# Shaping a nanobody to a plasmid stabilization protein

The surface this nanobody covers on its target, a plasmid stabilization system protein, is largely helical. It mixes exposed aromatic side chains with charged ones and takes in a stretch near the C-terminus.

Target sequence: MARIRWTNEAEKWLRDIHDYIAQDNPIAAQRVISAIYEKAQILKDFPEIGYKHRTEPEGEIRILLYGHYRIAYLIRDKDLIDILGIFHGVMEIDRYLR

Starting nanobody: QVQLQESGGGLVQAGGSLRLSCAASGTTRGFFLMGWYRQAPGKEREFVATITLGGITNYADSVKGRFTISRDNAKNTVYLQMNSLKPEDTAVYYCAVFKIYPGAETYWGQGTQVTVSS

Modelled complex:
């Protein structure tokens, strides 16, 4: 099984999404965040399940979809996955993955 | 209904500064993302800067170091401080705001003209 590592940047994106939703509905905010965490765990067994976004010198960047959310992750080697960020479909991911 | 009011545009000499403001009304809720885009004559609208509710910023390469985006969440207002202005910055500047919950919604301002003379 691959090891999943959450970057500081990805956790900041989760917090921003949580805090935005929580303005209207704190219960929904927690549900969305929990669901994103649970969806990302699929990568332990299926690291290539997301669609390929681009290849970098440090590894392959892929996107895992959960509803309107996009989980951007980097496959560094066969056993290590970094979660790079969490985005909504209205966002242009390349502007935020630098 | 969300309404956006832009202000602060005008004519300025190269090297000068302007501060744009965009206030959102018609909602009590903040936006996930607020930002600025611009369109010069004969060109496509291009990204300038965005800022999230929590303060994560992004800038187009052409404005990094010269422009600063900020927001006042209590006033539902986004600002663009534009320093060291160049004639190439001449454009109509549009405010944009984005909701992502429960569904995605994008709202655009009507634009404010910025003209930078040599």

Numbering runs sequentially along each chain, without an antibody scheme. All structures and outcomes here are predicted, not measured. Each round alters the incumbent, the best design so far, and is judged against it.

## Round 1

Problem: Is L33R with K99R an upgrade?

Solution: No, a predicted downgrade. Binder Leu33 (CDR1) and Lys99 (CDR3) only graze target Tyr96 and Tyr20, respectively. With two arginines, no reliable pose emerges, and either could be responsible.

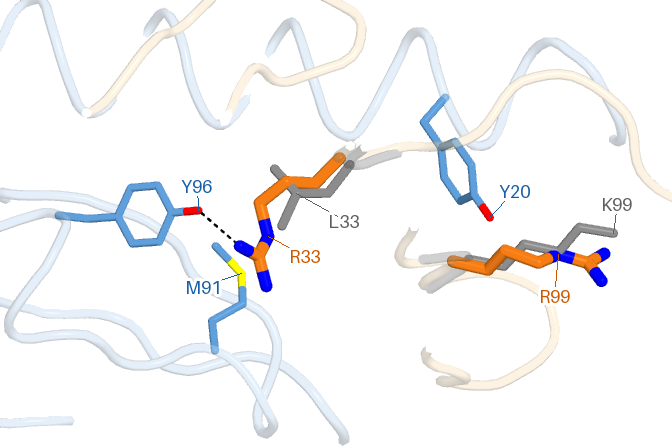
L33R and K99R near target Tyr20, Met91 and Tyr96, with old side chains gray, new ones orange and target residues blue. These views use one predicted model apiece and draw its polar contacts as dashes; a bond that most other predictions lack is treated as absent in the text.

## Round 2

Problem: Is R29G with G54L neutral for binding?

Solution: No, it is predicted to be beneficial, and both carry forward. In CDR1, losing Arg29 costs a salt bridge to target Asp24 and contacts with Tyr20. In CDR2, Leu54 lies against target Arg15, Asp16 and Asp19, and the backbone at binder positions 53 and 54 now hydrogen-bonds to Asp16. That closer fit may outweigh the loss, though neither substitution is tested alone.

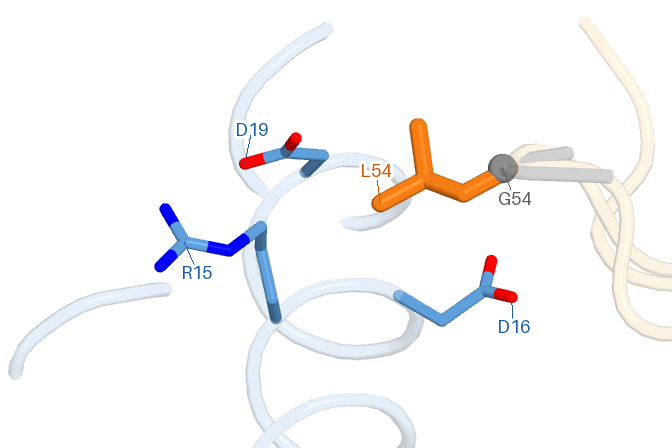
G54L beside target Arg15, Asp16 and Asp19.

## Round 3

Problem: Do L53F and Y101K make a better binder?

Solution: No, a much worse one in the model, with no dependable placement. Binder Leu53 (CDR2) rests on target Asp19, Tyr20 and Gln23, and Tyr101 (CDR3) on Tyr20, Ile21 and Ala28. Lysine plausibly suits that nonpolar patch poorly, but phenylalanine's share is unknown.

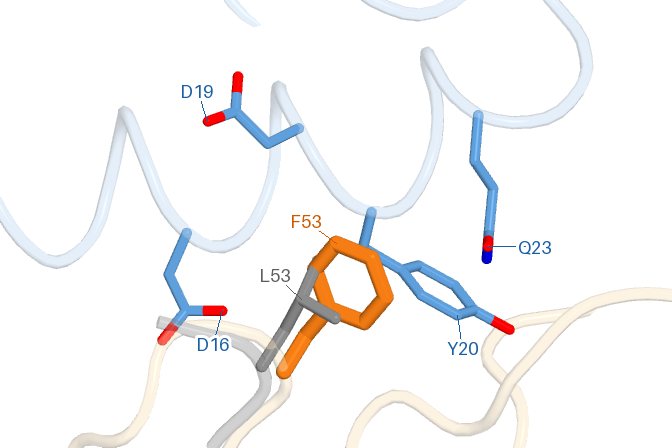
L53F beside target Asp16, Asp19, Tyr20 and Gln23.

## Round 4

Problem: Do F32H and Y101V improve or worsen binding?

Solution: They worsen predicted binding greatly, leaving the pose uncertain. Binder Phe32 (CDR1) nestles among target Trp13, Asp16, Ile17, Tyr20 and Met91. Histidine is more polar, and valine is much shorter than Tyr101, so both may sacrifice nonpolar packing.

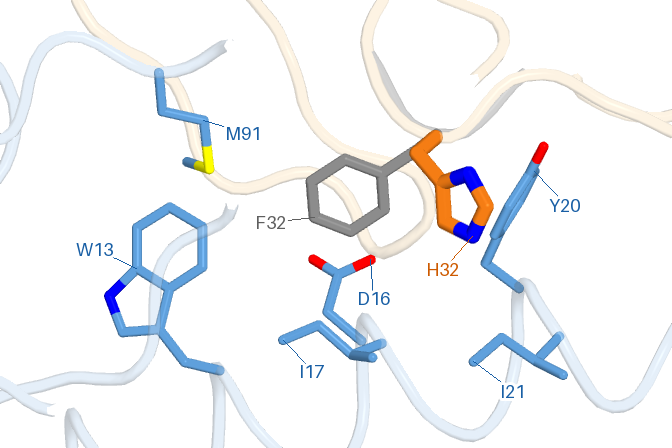
F32H, overlaid on the incumbent's pose, among target Trp13, Ile17, Tyr20 and Met91.

## Round 5

Problem: What does G30R do to the interaction?

Solution: It loosens the modelled interaction severely, and no convincing complex forms. Binder Gly30 (CDR1) just brushes target Tyr20 and Gln23. Perhaps a side chain lacks room here, or the loop needs glycine's backbone freedom.

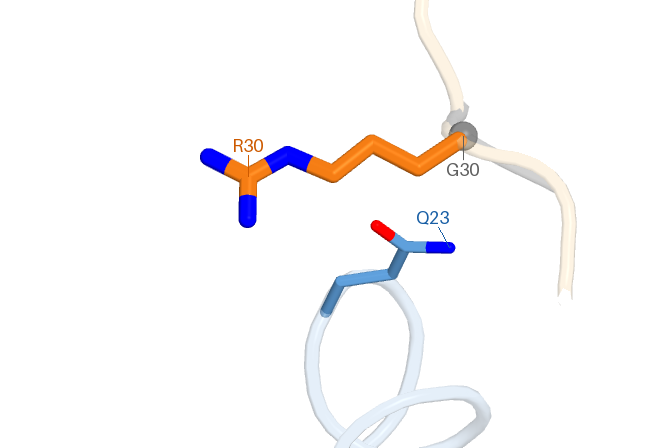
G30R beside target Gln23.

## Round 6

Problem: Is L33Y an upgrade on the incumbent?

Solution: No, a computed downgrade. The binder's new tyrosine reaches target Val90 and Met91, but neighboring Phe32 loses Met91. The larger ring may simply displace a more useful contact.

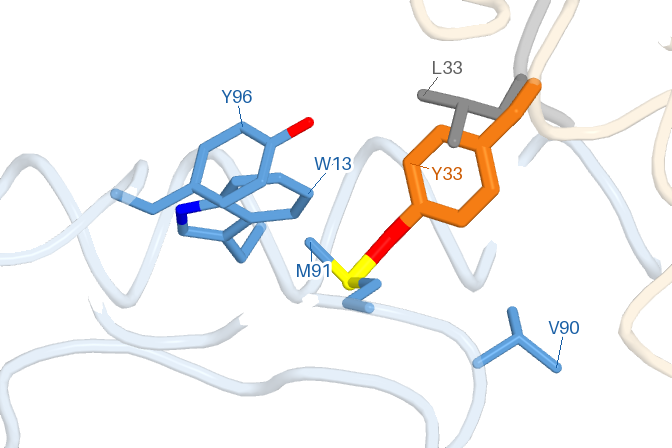
L33Y near target Trp13, Val90, Met91 and Tyr96.

## Round 7

Problem: Is G55D a neutral change?

Solution: No, it is predicted to be detrimental. Binder Gly55 (CDR2) skims target Asp16, whereas aspartate finds no lasting partner. Binder Ile100 (CDR3) also loses its backbone hydrogen bond to target Tyr20. Repulsion from Asp16 or a strained turn could contribute.

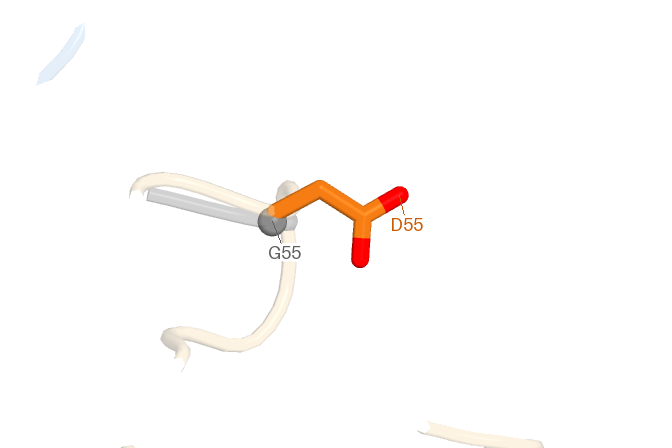
G55D, with no target residue close enough to draw.

## Round 8

Problem: Do G30T and L53I make a better binder?

Solution: No, the prediction is far worse, with no trustworthy pose. Both introduce branching next to the binder's backbone, which could crowd its approach to target Tyr20 and Gln23. Losing Gly30 might suffice, given round 5.

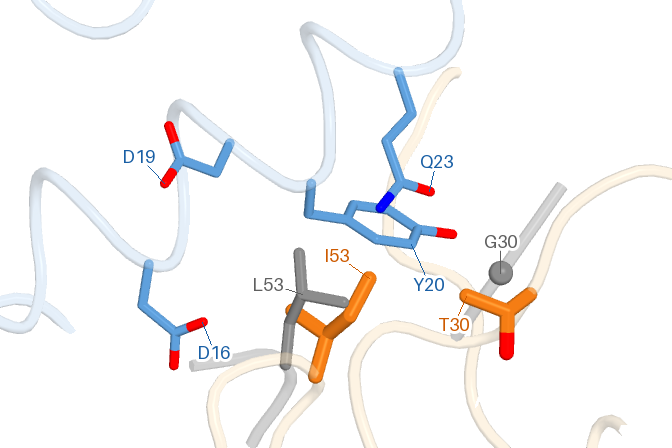
L53I and G30T near target Asp16, Asp19, Tyr20 and Gln23.

## Round 9

Problem: Do T50A and I100L improve or worsen binding?

Solution: They worsen it sharply in the model, and the placement becomes unreliable. Alanine removes the hydroxyl through which binder Thr50 (CDR2) hydrogen-bonds to target Tyr96. Leucine reshapes a side chain that sits against target Tyr20 and His88. Either could matter.

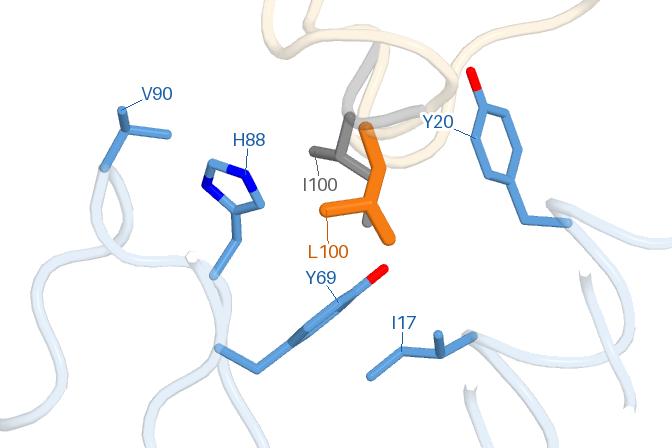
I100L near target Ile17, Tyr20, Tyr69, His88 and Val90.

## Round 10

Problem: What do F32N and N58L do to the interaction?

Solution: They loosen it greatly, with no clear pose predicted. Binder position 32 trades its ring for a small polar group, probably a poor match for its largely hydrophobic surroundings. Binder Asn58 (CDR2) hydrogen-bonds to the backbone of target Arg95, which a leucine side chain cannot do.

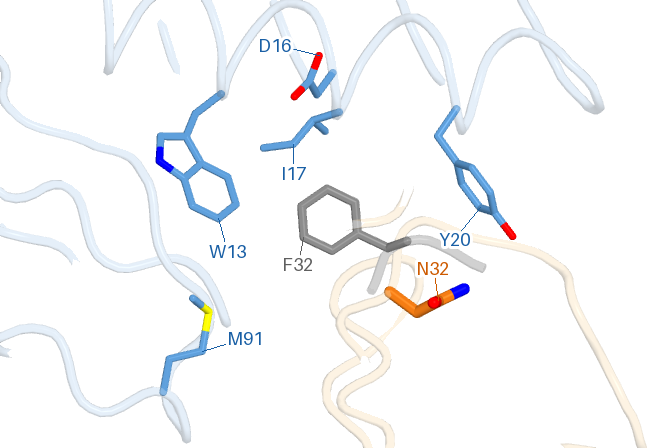
F32N among target Trp13, Asp16, Ile17, Tyr20 and Met91.

## Round 11

Problem: Is L53A with A104M an upgrade?

Solution: No, a steep predicted downgrade, without a credible complex. Alanine at binder position 53 offers little to cover target Tyr20, while methionine adds bulk where Ala104 (CDR3) lightly meets target His88 and Val90. The effects cannot be separated.

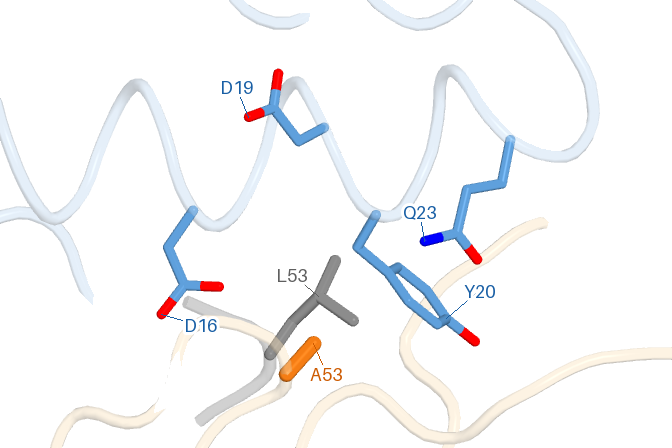
L53A beside target Asp16, Asp19, Tyr20 and Gln23.

## Round 12

Problem: Is L53Y neutral for binding?

Solution: No, the predicted benefit is large, and Tyr53 joins the incumbent. It keeps leucine's target partners, Asp19, Tyr20 and Gln23, and the backbone bond to Asp16. Elsewhere, binder Phe32 slips off target Trp13, and binder Ile100 and Tyr101 each lose an interaction with Tyr20. These contacts do not explain the gain, though a hydroxyl-tipped ring may suit this partly polar surface.

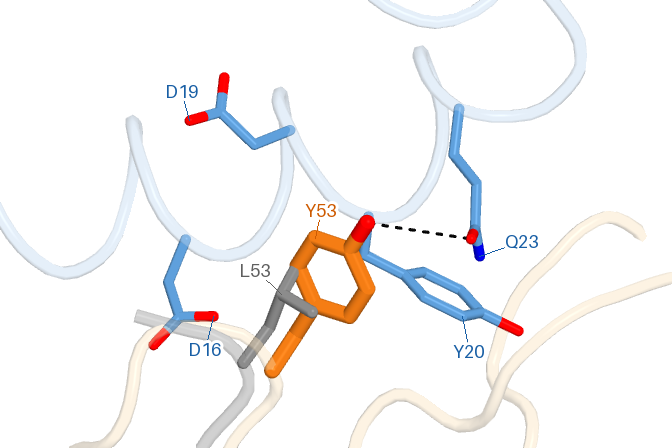
L53Y beside target Asp16, Asp19, Tyr20 and Gln23.

## Round 13

Problem: Do Y53H and Y101F make a better binder?

Solution: No, a much worse one by prediction, and its pose is doubtful. Histidine shrinks the binder's ring over target Tyr20. Phenylalanine removes only the hydroxyl from Tyr101, which now rests on target Ile21, Ala28 and Val32. Even that modest change cannot be cleared of blame.

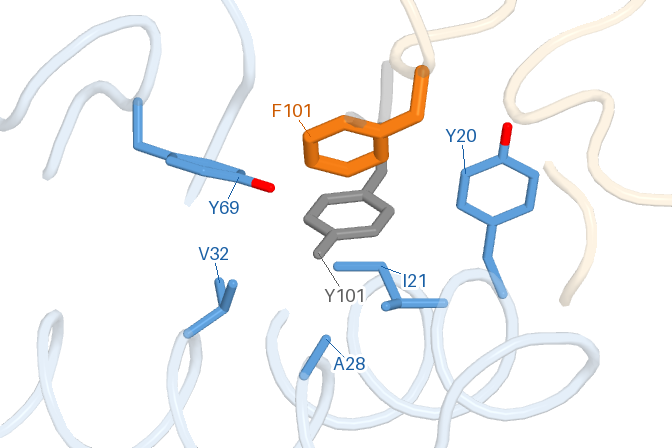
Y101F, overlaid on the incumbent's pose, near target Tyr20, Ile21, Ala28 and Val32.

## Round 14

Problem: Does Y53K improve or worsen binding?

Solution: It worsens expected binding greatly, and no firm pose is found. Lysine might seem a natural partner for target Asp19, but charge apparently cannot replace the packing of the binder's tyrosine.

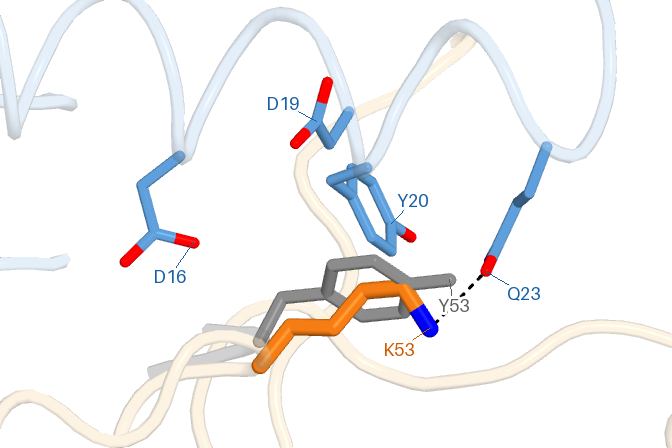
Y53K beside target Asp16, Asp19, Tyr20 and Gln23.

## Round 15

Problem: What does F32R do to the interaction?

Solution: It loosens the computed interaction drastically, leaving no secure placement. Despite nearby target Asp16, the binder's arginine would put a charge among Ile17, Tyr20 and Met91. With rounds 4 and 10, this suggests a need for a nonpolar side chain.

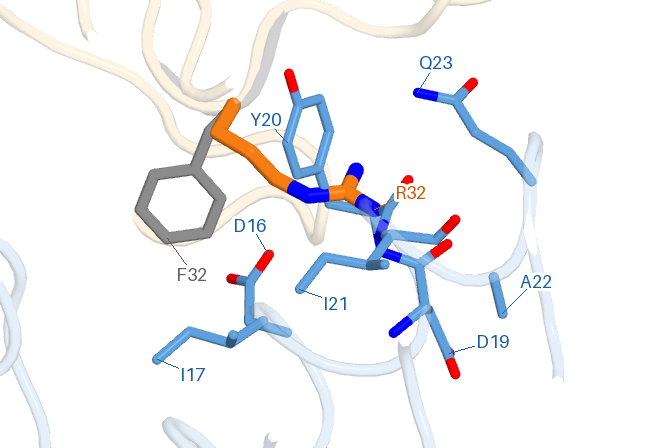
F32R, overlaid on the incumbent's pose, near target Asp16, Ile17, Asp19 and Tyr20.

## Round 16

Problem: Is I56R with N58Y an upgrade?

Solution: Yes, a predicted upgrade, and both CDR2 substitutions are kept. Binder Ile56 contacts only target Trp13; arginine retains that, lies along Lys12 and forms salt bridges with Glu9 and Asp16. Binder Tyr58 gives up the bond to target Arg95 but hydrogen-bonds to Glu9 and packs against Trp13 and Tyr96. Binder Phe32 also regains Trp13. Matching both charge and shape probably helps, though neither substitution earns sole credit.

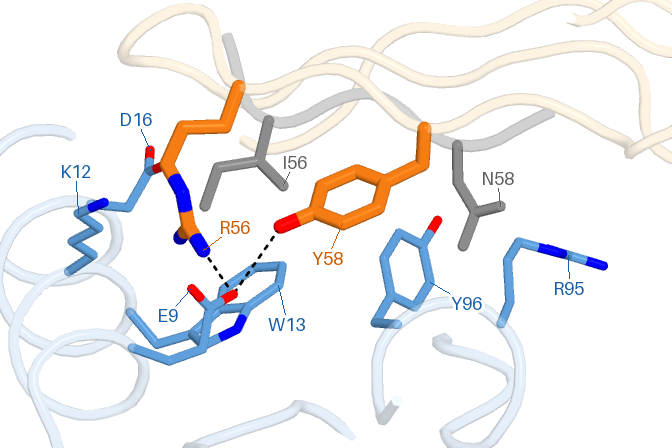
N58Y and I56R near target Glu9, Lys12, Trp13, Asp16, Arg95 and Tyr96.

## What the target wants

The best design carries R29G, L53Y, G54L, I56R and N58Y. It is predicted to bind far better than the start, with a confidently modelled interface.

Final nanobody: QVQLQESGGGLVQAGGSLRLSCAASGTTGGFFLMGWYRQAPGKEREFVATITYLGRTYYADSVKGRFTISRDNAKNTVYLQMNSLKPEDTAVYYCAVFKIYPGAETYWGQGTQVTVSS

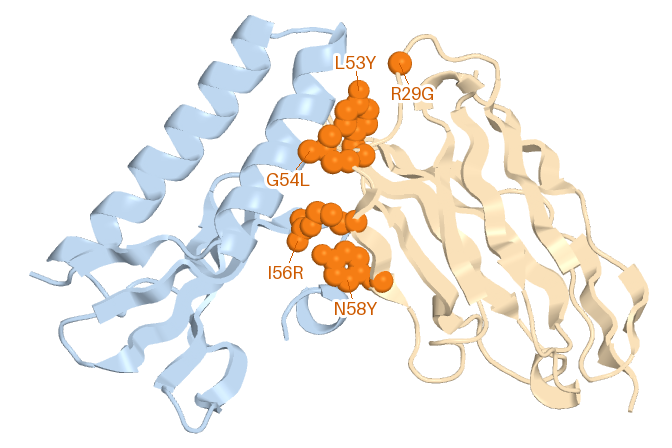
The final complex, target pale blue and binder pale orange, with side chains that differ from the start as orange spheres.

The predictions favor covering the target's helical face from Glu9 to Gln23. On the binder, that means a nonpolar ring at 32 among target Trp13, Ile17, Tyr20 and Met91, and tyrosine at 53 across Asp19, Tyr20 and Gln23. Leu54, Arg56 and Tyr58, each introduced as part of a pair, supply packing and polar partners around target Glu9, Trp13 and Asp16.

They also support keeping binder Thr50 bonded to target Tyr96, Ile100 against Tyr20 and His88, and Tyr101 on Ile21, Ala28 and Val32, although these were changed only in pairs.

On the binder, the models argue against replacing Gly30, enlarging Leu33, placing aspartate at 55, or trading the rings at 32 and 53 for positive charge. Charge appears most useful at position 56, where it reaches the target's acidic residues while preserving packing.